Designing a nanobody against a DUF5619 domain-containing protein

The target is a DUF5619 domain-containing protein from a Deltaproteobacteria bacterium.

Target sequence: MLVNSSCKALEKRHLKNPISVQFNESPLDFEKAKGLAMDIAKKRSEDPMLLAWYDKKAARFSPSVECCDQEKPSWLVYAESRGADIIVEINDLEYVFAFCGSTM

Starting nanobody, numbered sequentially along its chain: QVQLVESGGGSVQAGGSLRLSCAASGTTDLILLMGWFRQAPGKEREGVAALFAISGRTYYADSVKGRFTVSLDNAKNTVYLQMNSLKPEDTALYYCAAFGLVDRPGGRARLKEYWGQGTQVTVSA

Structure prediction before any mutation:
Amino acid sequence: MLVNSSCKALEKRHLKNPISVQFNESPLDFEKAKGLAMDIAKKRSEDPMLLAWYDKKAARFSPSVECCDQEKPSWLVYAESRGADIIVEINDLEYVFAFCGSTM
Amino acid sequence: QVQLVESGGGSVQAGGSLRLSCAASGTTDLILLMGWFRQAPGKEREGVAALFAISGRTYYADSVKGRFTVSLDNAKNTVYLQMNSLKPEDTALYYCAAFGLVDRPGGRARLKEYWGQGTQVTVSA
Repeated sequence: MLVNSSCKALEKRHLKNPISVQFNESPLDFEKAKGLAMDIAKKRSEDPMLLAWYDKKAARFSPSVECCDQEKPSWLVYAESRGADIIVEINDLEYVFAFCGSTM
Repeated sequence: QVQLVESGGGSVQAGGSLRLSCAASGTTDLILLMGWFRQAPGKEREGVAALFAISGRTYYADSVKGRFTVSLDNAKNTVYLQMNSLKPEDTALYYCAAFGLVDRPGGRARLKEYWGQGTQVTVSA
């Protein structure tokens, strides 16, 4: 499937109430960033579910959802539509993870 | 605030073992990650081992995999580094570090880092 050039690039303003962290003490890869984000989410909810993510350096994201007529990335719109309420942003948008908390 | 106190360093012959301890005190419920870093003279500080406090997931530098084990005693807020099959290149000042999630005004949070003062490990050939 061709990359949709009309997809909106991620900007900090797109994130609603993110938990924004800097971790520069060792190189992060995706698996370490995901682990950090999961533990952060677990401070907010007992059993958070990862709905979407973004890896800037790798130019990858999940889910691969068709672009929509929105100001923000389709993967983020997807996560919000599924109830994402825990957003973790690491190192100035190098990684973003969107979770749904299972309880308040 | 969090205070970290390391112990267990010392001198040992190559092939030997040491166990480092790092006791955390203060507002330790903020801690997400605890780990061990080391710095040899004239070299950059490097991460050795880390443990995510909630999930229990561990990470190791390639140079220590299979030889070092990090663990946590939650009841004592103490992280351990078991160092086996020590080599002269393991000689360094070993630091305990903790990274806690701290809420800030305006709804943002950040990781705050806390460091011990270090404990020396010397491995003789």

Every structure and binding effect described here is computed, and none is measured.

May I ask whether Ala109→Asn with Leu111→Ile is bad news for predicted binding? Yes, it is, so the starting design remains the parent sequence. In the binder's CDR3, Ala109 grazes the target strand around Ser20, and Leu111 rests against target Val21 and Phe23. The variant cannot be placed reliably, though branching nearer the backbone may spoil the fit at 111.

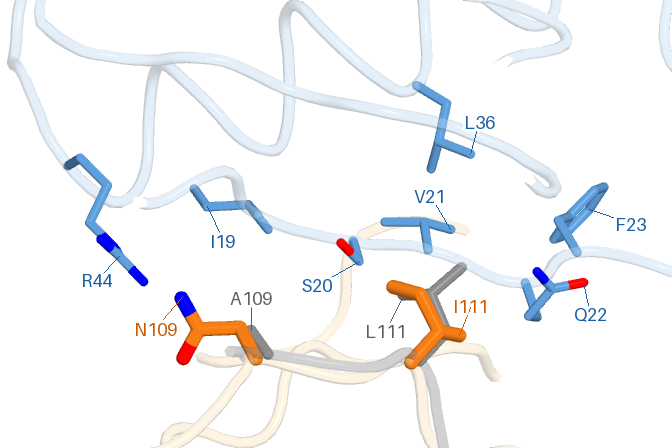
Leu111→Ile and Ala109→Asn near target Ser20, Val21 and Phe23, with old side chains gray, new ones orange and target residues blue. Throughout, dashed lines are the polar contacts of just the one model drawn; only those that persist from model to model count as bonds in the text.

What would you expect Leu101→Tyr with Arg108→Tyr to do to binding? Probably weaken it. Both lie in CDR3, where Leu101 brushes target Ile19, Val21 and Ile40, and Arg108 brushes target Pro18. No dependable pose emerges; two aromatic rings may be hard to accommodate here.

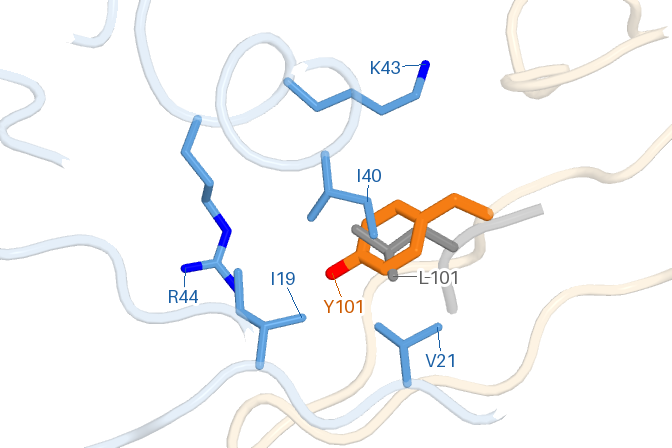
Leu101→Tyr near target Ile19, Val21 and Ile40.

Do Leu30→Glu, Ala53→Glu and Asp103→Arg cost any predicted binding? Yes, some is lost. The pose is uncertain, but charge offers an explanation. In CDR3, Asp103 forms a salt bridge with target Arg44, which arginine would repel, while CDR2 position 53 brings a new acid near target Asp39. Leu30, in CDR1, only skims target Lys43.

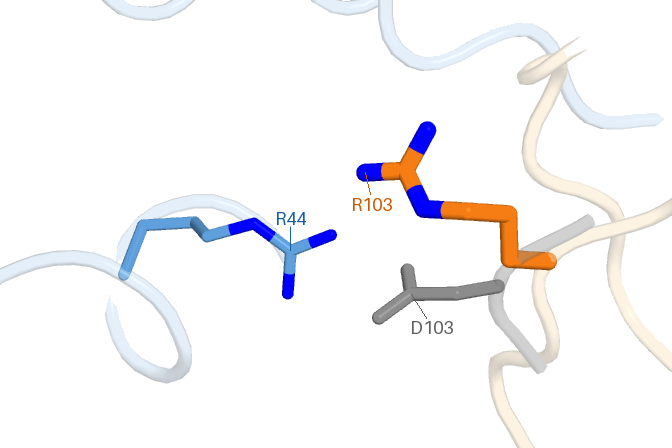
Asp103→Arg, laid onto the parent's pose, beside target Arg44.

Leu33→Ile, Ile54→Phe and Leu111→Asp: keep or toss? Toss; predicted binding worsens, with no trustworthy pose. Leu33 in CDR1 and Leu111 both meet target Phe23, while Ile54 in CDR2 lies along the target helix at Asp39, Lys42 and Lys43. Putting a charge against the hydrophobic patch is a plausible culprit, though the changes cannot be separated.

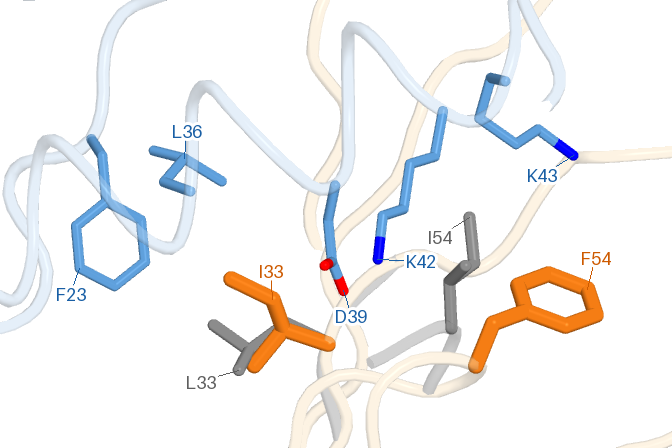
Ile54→Phe and Leu33→Ile, laid onto the parent's pose, near target Phe23, Asp39 and Lys43.

Is the Tyr59→Glu, Leu101→Phe variant expected to keep, gain or lose binding? It is likely to lose a great deal. Tyr59 in CDR2 leans on target Lys32, and glutamate offers an opposite charge but no broad ring. Position 101 again receives an aromatic. Without a reliable pose, either could be responsible.

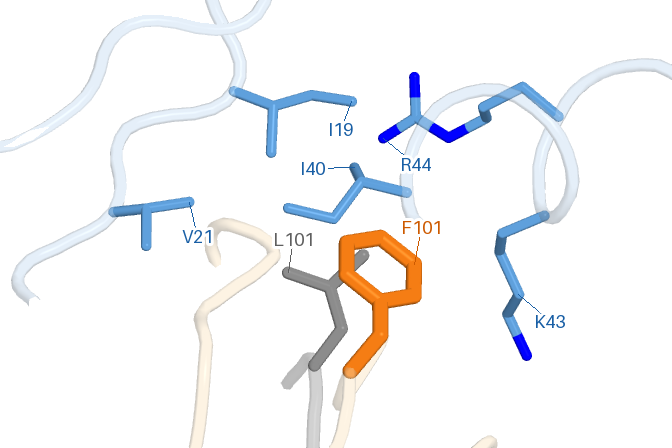
Leu101→Phe near target Ile19, Val21 and Ile40.

Do Arg108→Gly and Glu113→Pro leave predicted affinity intact? No, it actually increases, and this becomes the parent sequence. In CDR3, proline removes an acid that sat close to target Glu25, probably relieving repulsion. Gly108 lightly meets target Pro18 and Ile19, and neighboring Ala109 gains a backbone hydrogen bond with target Ser20. The gain comes despite framework Arg45 losing its salt bridge, and Trp115 its packing, with target Glu25.

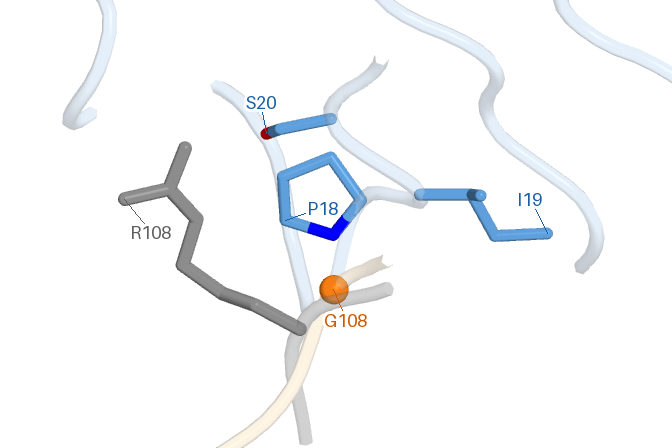
Arg108→Gly near target Pro18, Ile19 and Ser20.

Would Phe52→Lys with Ala109→Asp be bad news for predicted binding? Yes, very bad. Phe52 in CDR2 covers target Gly35, Leu36 and Asp39, and Ala109 bonds to the target strand. The variant has no convincing pose, perhaps because lysine replaces the helix's flat hydrophobic cover with a flexible charge.

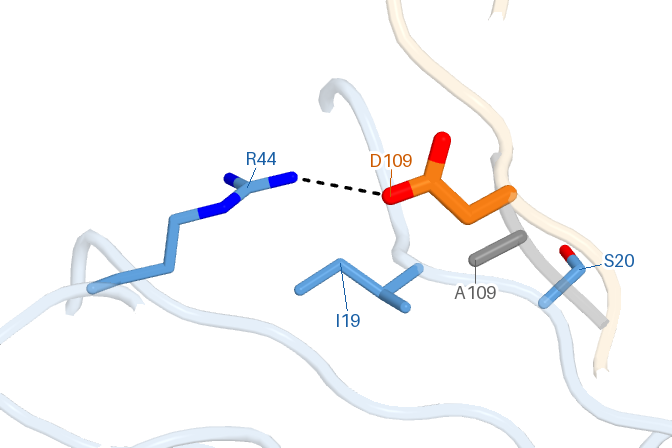
Ala109→Asp near target Ile19, Ser20 and Arg44.

Kindly tell me what Asp29→Ser with Phe52→Leu should do to binding. Probably nothing much, and the parent sequence stays. Ser29 in CDR1 retains the backbone hydrogen bond to target Lys43. Leu52 still covers target Gly35 and Leu36, though no longer Asp39, suggesting that a smaller hydrophobic residue can serve here.

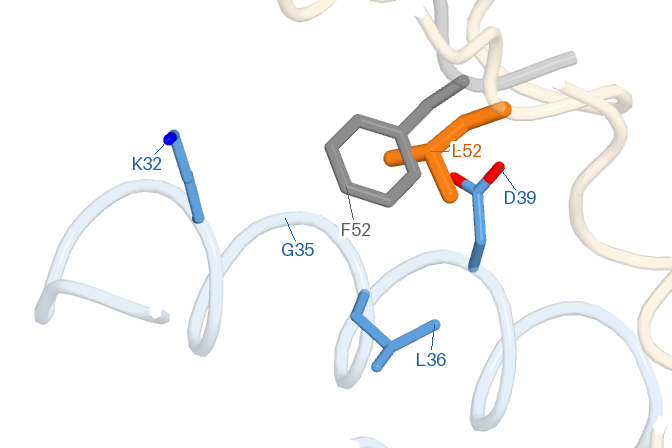
Phe52→Leu near target Gly35, Leu36 and Asp39.

Does Leu32→Met with Ala109→Tyr cost us anything in predicted binding? No, it gains binding, and both changes carry forward. Met32 in CDR1 keeps leucine's contacts with target Asp39, Ile40 and Lys43. Tyr109 settles against target Ile19, and its backbone now bonds with target Gln22 as well as Ser20. Binder Arg104 and Arg110 also reach target Gln22. Closer pairing with this strand seems to outweigh losses elsewhere, including the bond from binder Asp29.

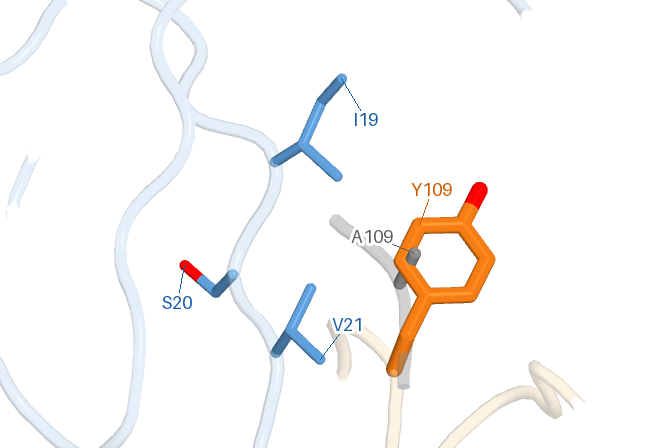
Ala109→Tyr along target Ile19, Ser20 and Val21.

Ser55→Thr with Arg104→Leu: keep or toss, binding-wise? Toss; modelled binding worsens. Thr55 in CDR2 preserves serine's hydrogen bonds to target Asp39 and adds packing along the helix. In CDR3, Leu104 has less contact with target Gln22 than arginine did, and Leu101 moves from target Val21 to Lys43. A looser hold on the strand may matter, but the contacts leave the cause unclear.

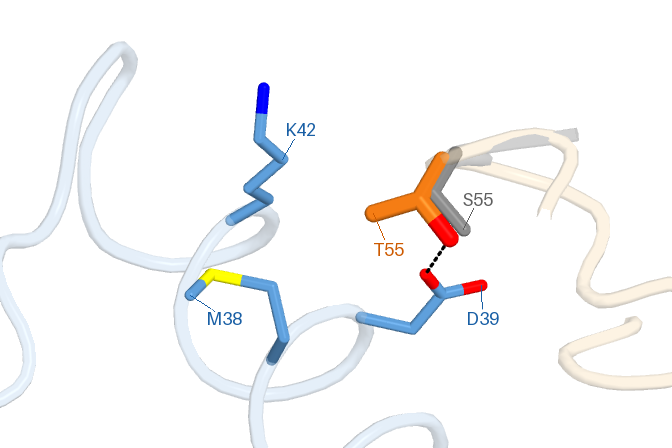
Ser55→Thr near target Met38, Asp39 and Lys42.

I would be grateful to learn whether the Phe52→Lys, Leu111→Gly variant should keep, gain or lose binding. A large loss is predicted, and the pose is unresolved. Leu111 bonds through its backbone to target Gln22 and nestles against target Phe23 and Leu36. Glycine removes that side chain while lysine removes the ring at 52, probably stripping cover from target Leu36 twice over.

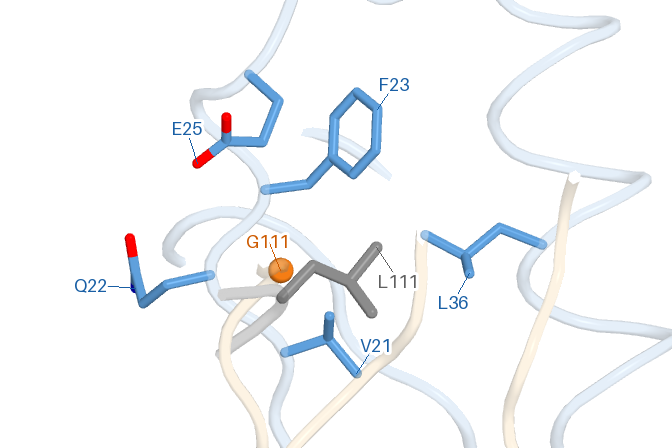
Leu111→Gly near target Gln22, Phe23 and Leu36.

Is predicted affinity intact after Ile54→Val and Ser55→Phe? No, it drops sharply. The shorter Val54 loses contact with target Lys43 and its backbone hydrogen bond to target Asp39. Phe55 spreads over the helix but lacks the hydroxyl that bonded to the same aspartate. Extra surface apparently cannot make up for these losses.

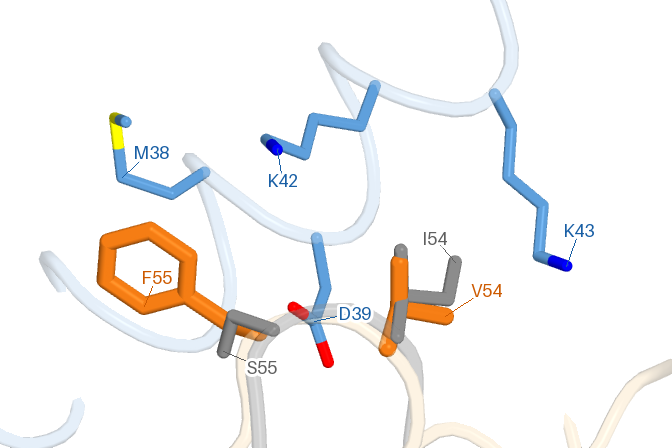
Ile54→Val and Ser55→Phe near target Asp39, Lys42 and Lys43.

Is Ile54→Val with Ser55→Asn bad news for modelled binding? Yes, severely so, and no firm pose is found. Asparagine can donate hydrogen bonds, but its longer reach may not suit target Asp39. Valine appears in both this step and the previous one, so shortening 54 is also suspect.

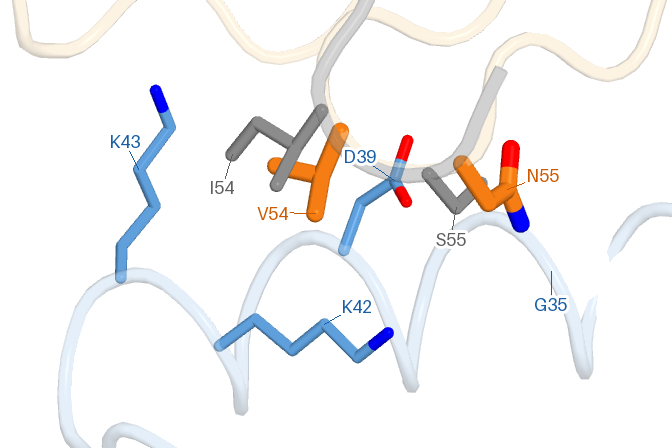
Ile54→Val and Ser55→Asn near target Gly35, Asp39 and Lys43.

What do you expect Leu30→Asn with Leu33→Ile to do to binding strength? Probably strengthen it, and the pair joins the parent sequence. Position 30 has no lasting target contact before or after, and Ile33 meets target Phe23 just as leucine did. The contacts do not explain this gain.

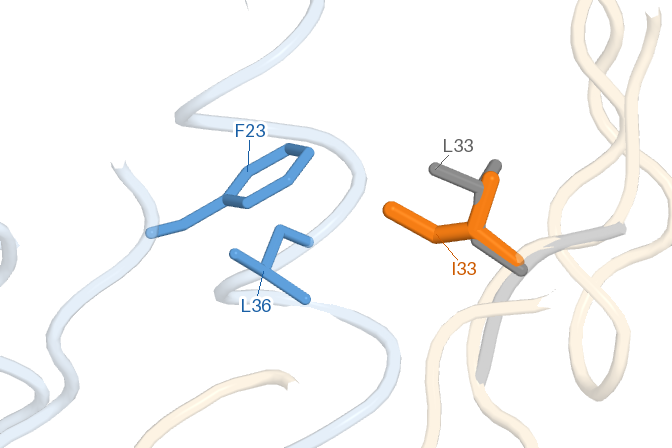
Leu33→Ile near target Phe23 and Leu36.

Is there a predicted binding cost to Phe52→Tyr, Gly100→Lys and Arg104→Leu? No, there is a gain, and all three carry forward. Tyr52 keeps a ring over target Gly35 and Leu36 and adds a hydrogen bond to the backbone of target Lys32, a plausible source of the improvement. Binder Asn30 now bonds to target Lys43. CDR3 position 100 still makes no steady contact, and Leu104 only brushes target Gln22, so its similar retreat in the earlier step need not have caused that loss.

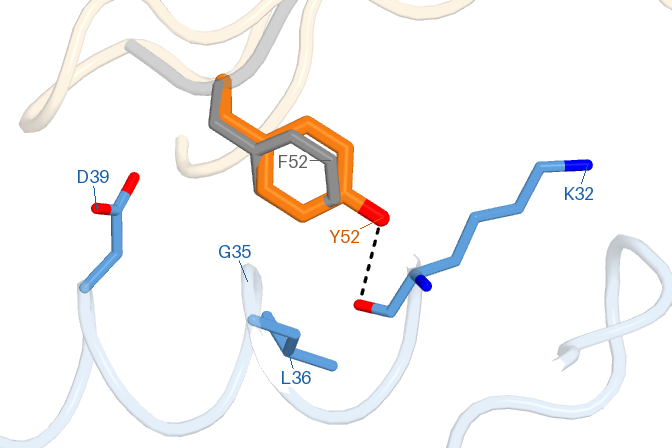
Phe52→Tyr near target Lys32, Gly35 and Leu36.

Keep or toss Ser55→Gly, Tyr59→Val and Tyr109→Phe? Toss; computed binding is far worse. Gly55 gives up the side-chain hydrogen bond to target Asp39. Val59 only grazes target Lys32, whereas tyrosine lay against target Glu31 and Lys32 and bonded to the former's backbone. Phe109 retains tyrosine's contacts, which points toward the CDR2 changes.

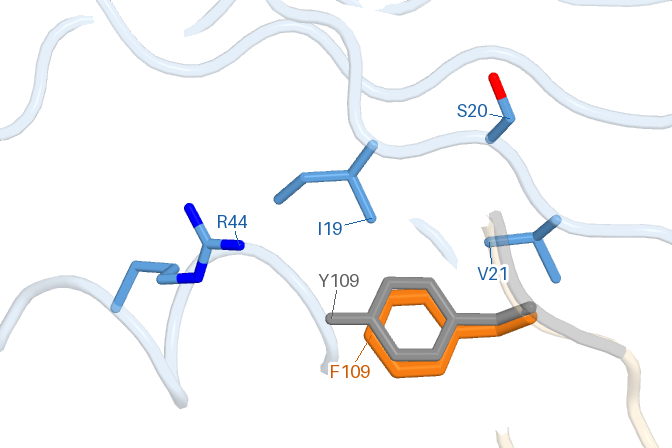
Tyr109→Phe along target Ile19, Ser20 and Val21.

Is the Ile33→Leu, Leu101→Tyr variant likely to keep, gain or lose binding? It is predicted to lose heavily. Leu33 still meets target Phe23, but Tyr101 leaves target Val21 to hydrogen bond with target Lys43. Binder Asn30 and Met32 lose their contacts with that lysine, and Tyr59 loses its bond to target Glu31. The larger ring may displace useful neighbors, although reverting 33 could also contribute.

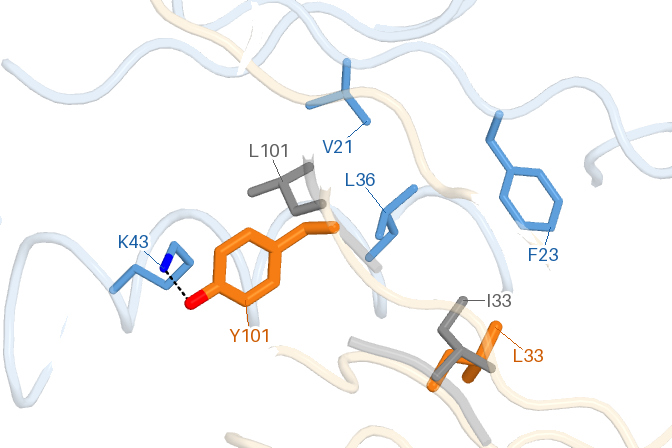
Leu101→Tyr and Ile33→Leu near target Val21, Phe23 and Lys43.

Do Ile54→Tyr, Tyr109→Asp and Leu111→Met leave modelled affinity intact? No, it falls steeply. Asp109 gains a salt bridge with target Arg44 but loses the backbone bond to target Gln22, from which binder Arg110 also withdraws. Tyr54 loses contact with target Lys42, while Met111 keeps leucine's contacts and adds target Val21. The salt bridge seems poor compensation for looser strand pairing.

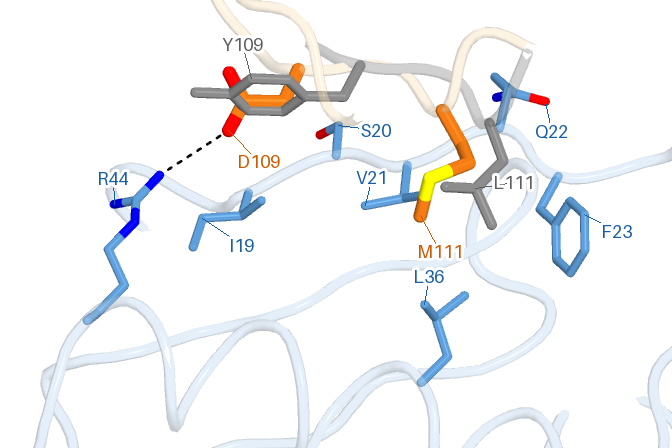
Tyr109→Asp and Leu111→Met near target Gln22, Phe23 and Arg44.

The best design overall is the parent sequence reached with Phe52→Tyr, Gly100→Lys and Arg104→Leu. Its predicted binding is far better than the starting design's, and its modelled interface is confident.

Final sequence: QVQLVESGGGSVQAGGSLRLSCAASGTTDNIMIMGWFRQAPGKEREGVAALYAISGRTYYADSVKGRFTVSLDNAKNTVYLQMNSLKPEDTALYYCAAFKLVDLPGGGYRLKPYWGQGTQVTVSA

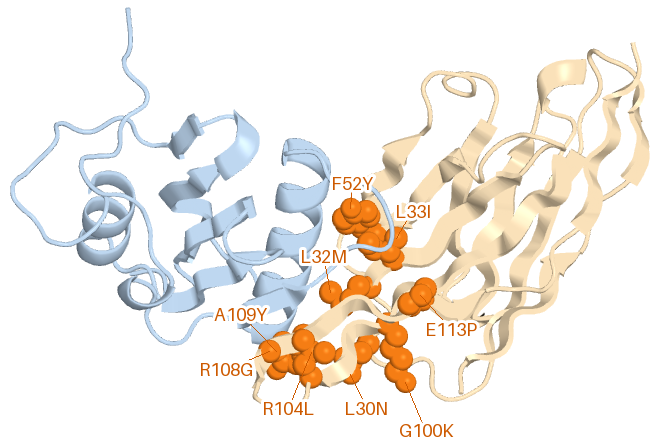
The final complex, with the target pale blue, the binder pale orange and side chains that differ from the start as orange spheres.

What does this target want from a binder? Since changes always came in groups, individual preferences are inferred. Along the target strand from Ile19 to Gln22, the predictions favor CDR3 backbone pairing through positions 109 and 111, with an aromatic at 109 and leucine at 101. Around target Phe23 and Leu36, they favor hydrophobic side chains such as binder Ile33, Phe99 and Leu111, with an uncharged residue at 113 beside target Glu25.

On the target helix, the predictions favor binder Tyr52 and Tyr59, which combine ring packing with hydrogen bonds to the target backbone. They also favor Met32 and Ile54 against target Asp39 and Lys43, with the small hydroxyl-bearing Ser55 bonding to that aspartate. They argue against lysine at 52, aspartate at 109, aspartate or glycine at 111, aromatics at 101, and replacing Ile54, Ser55 or Tyr59 with the residues tried here.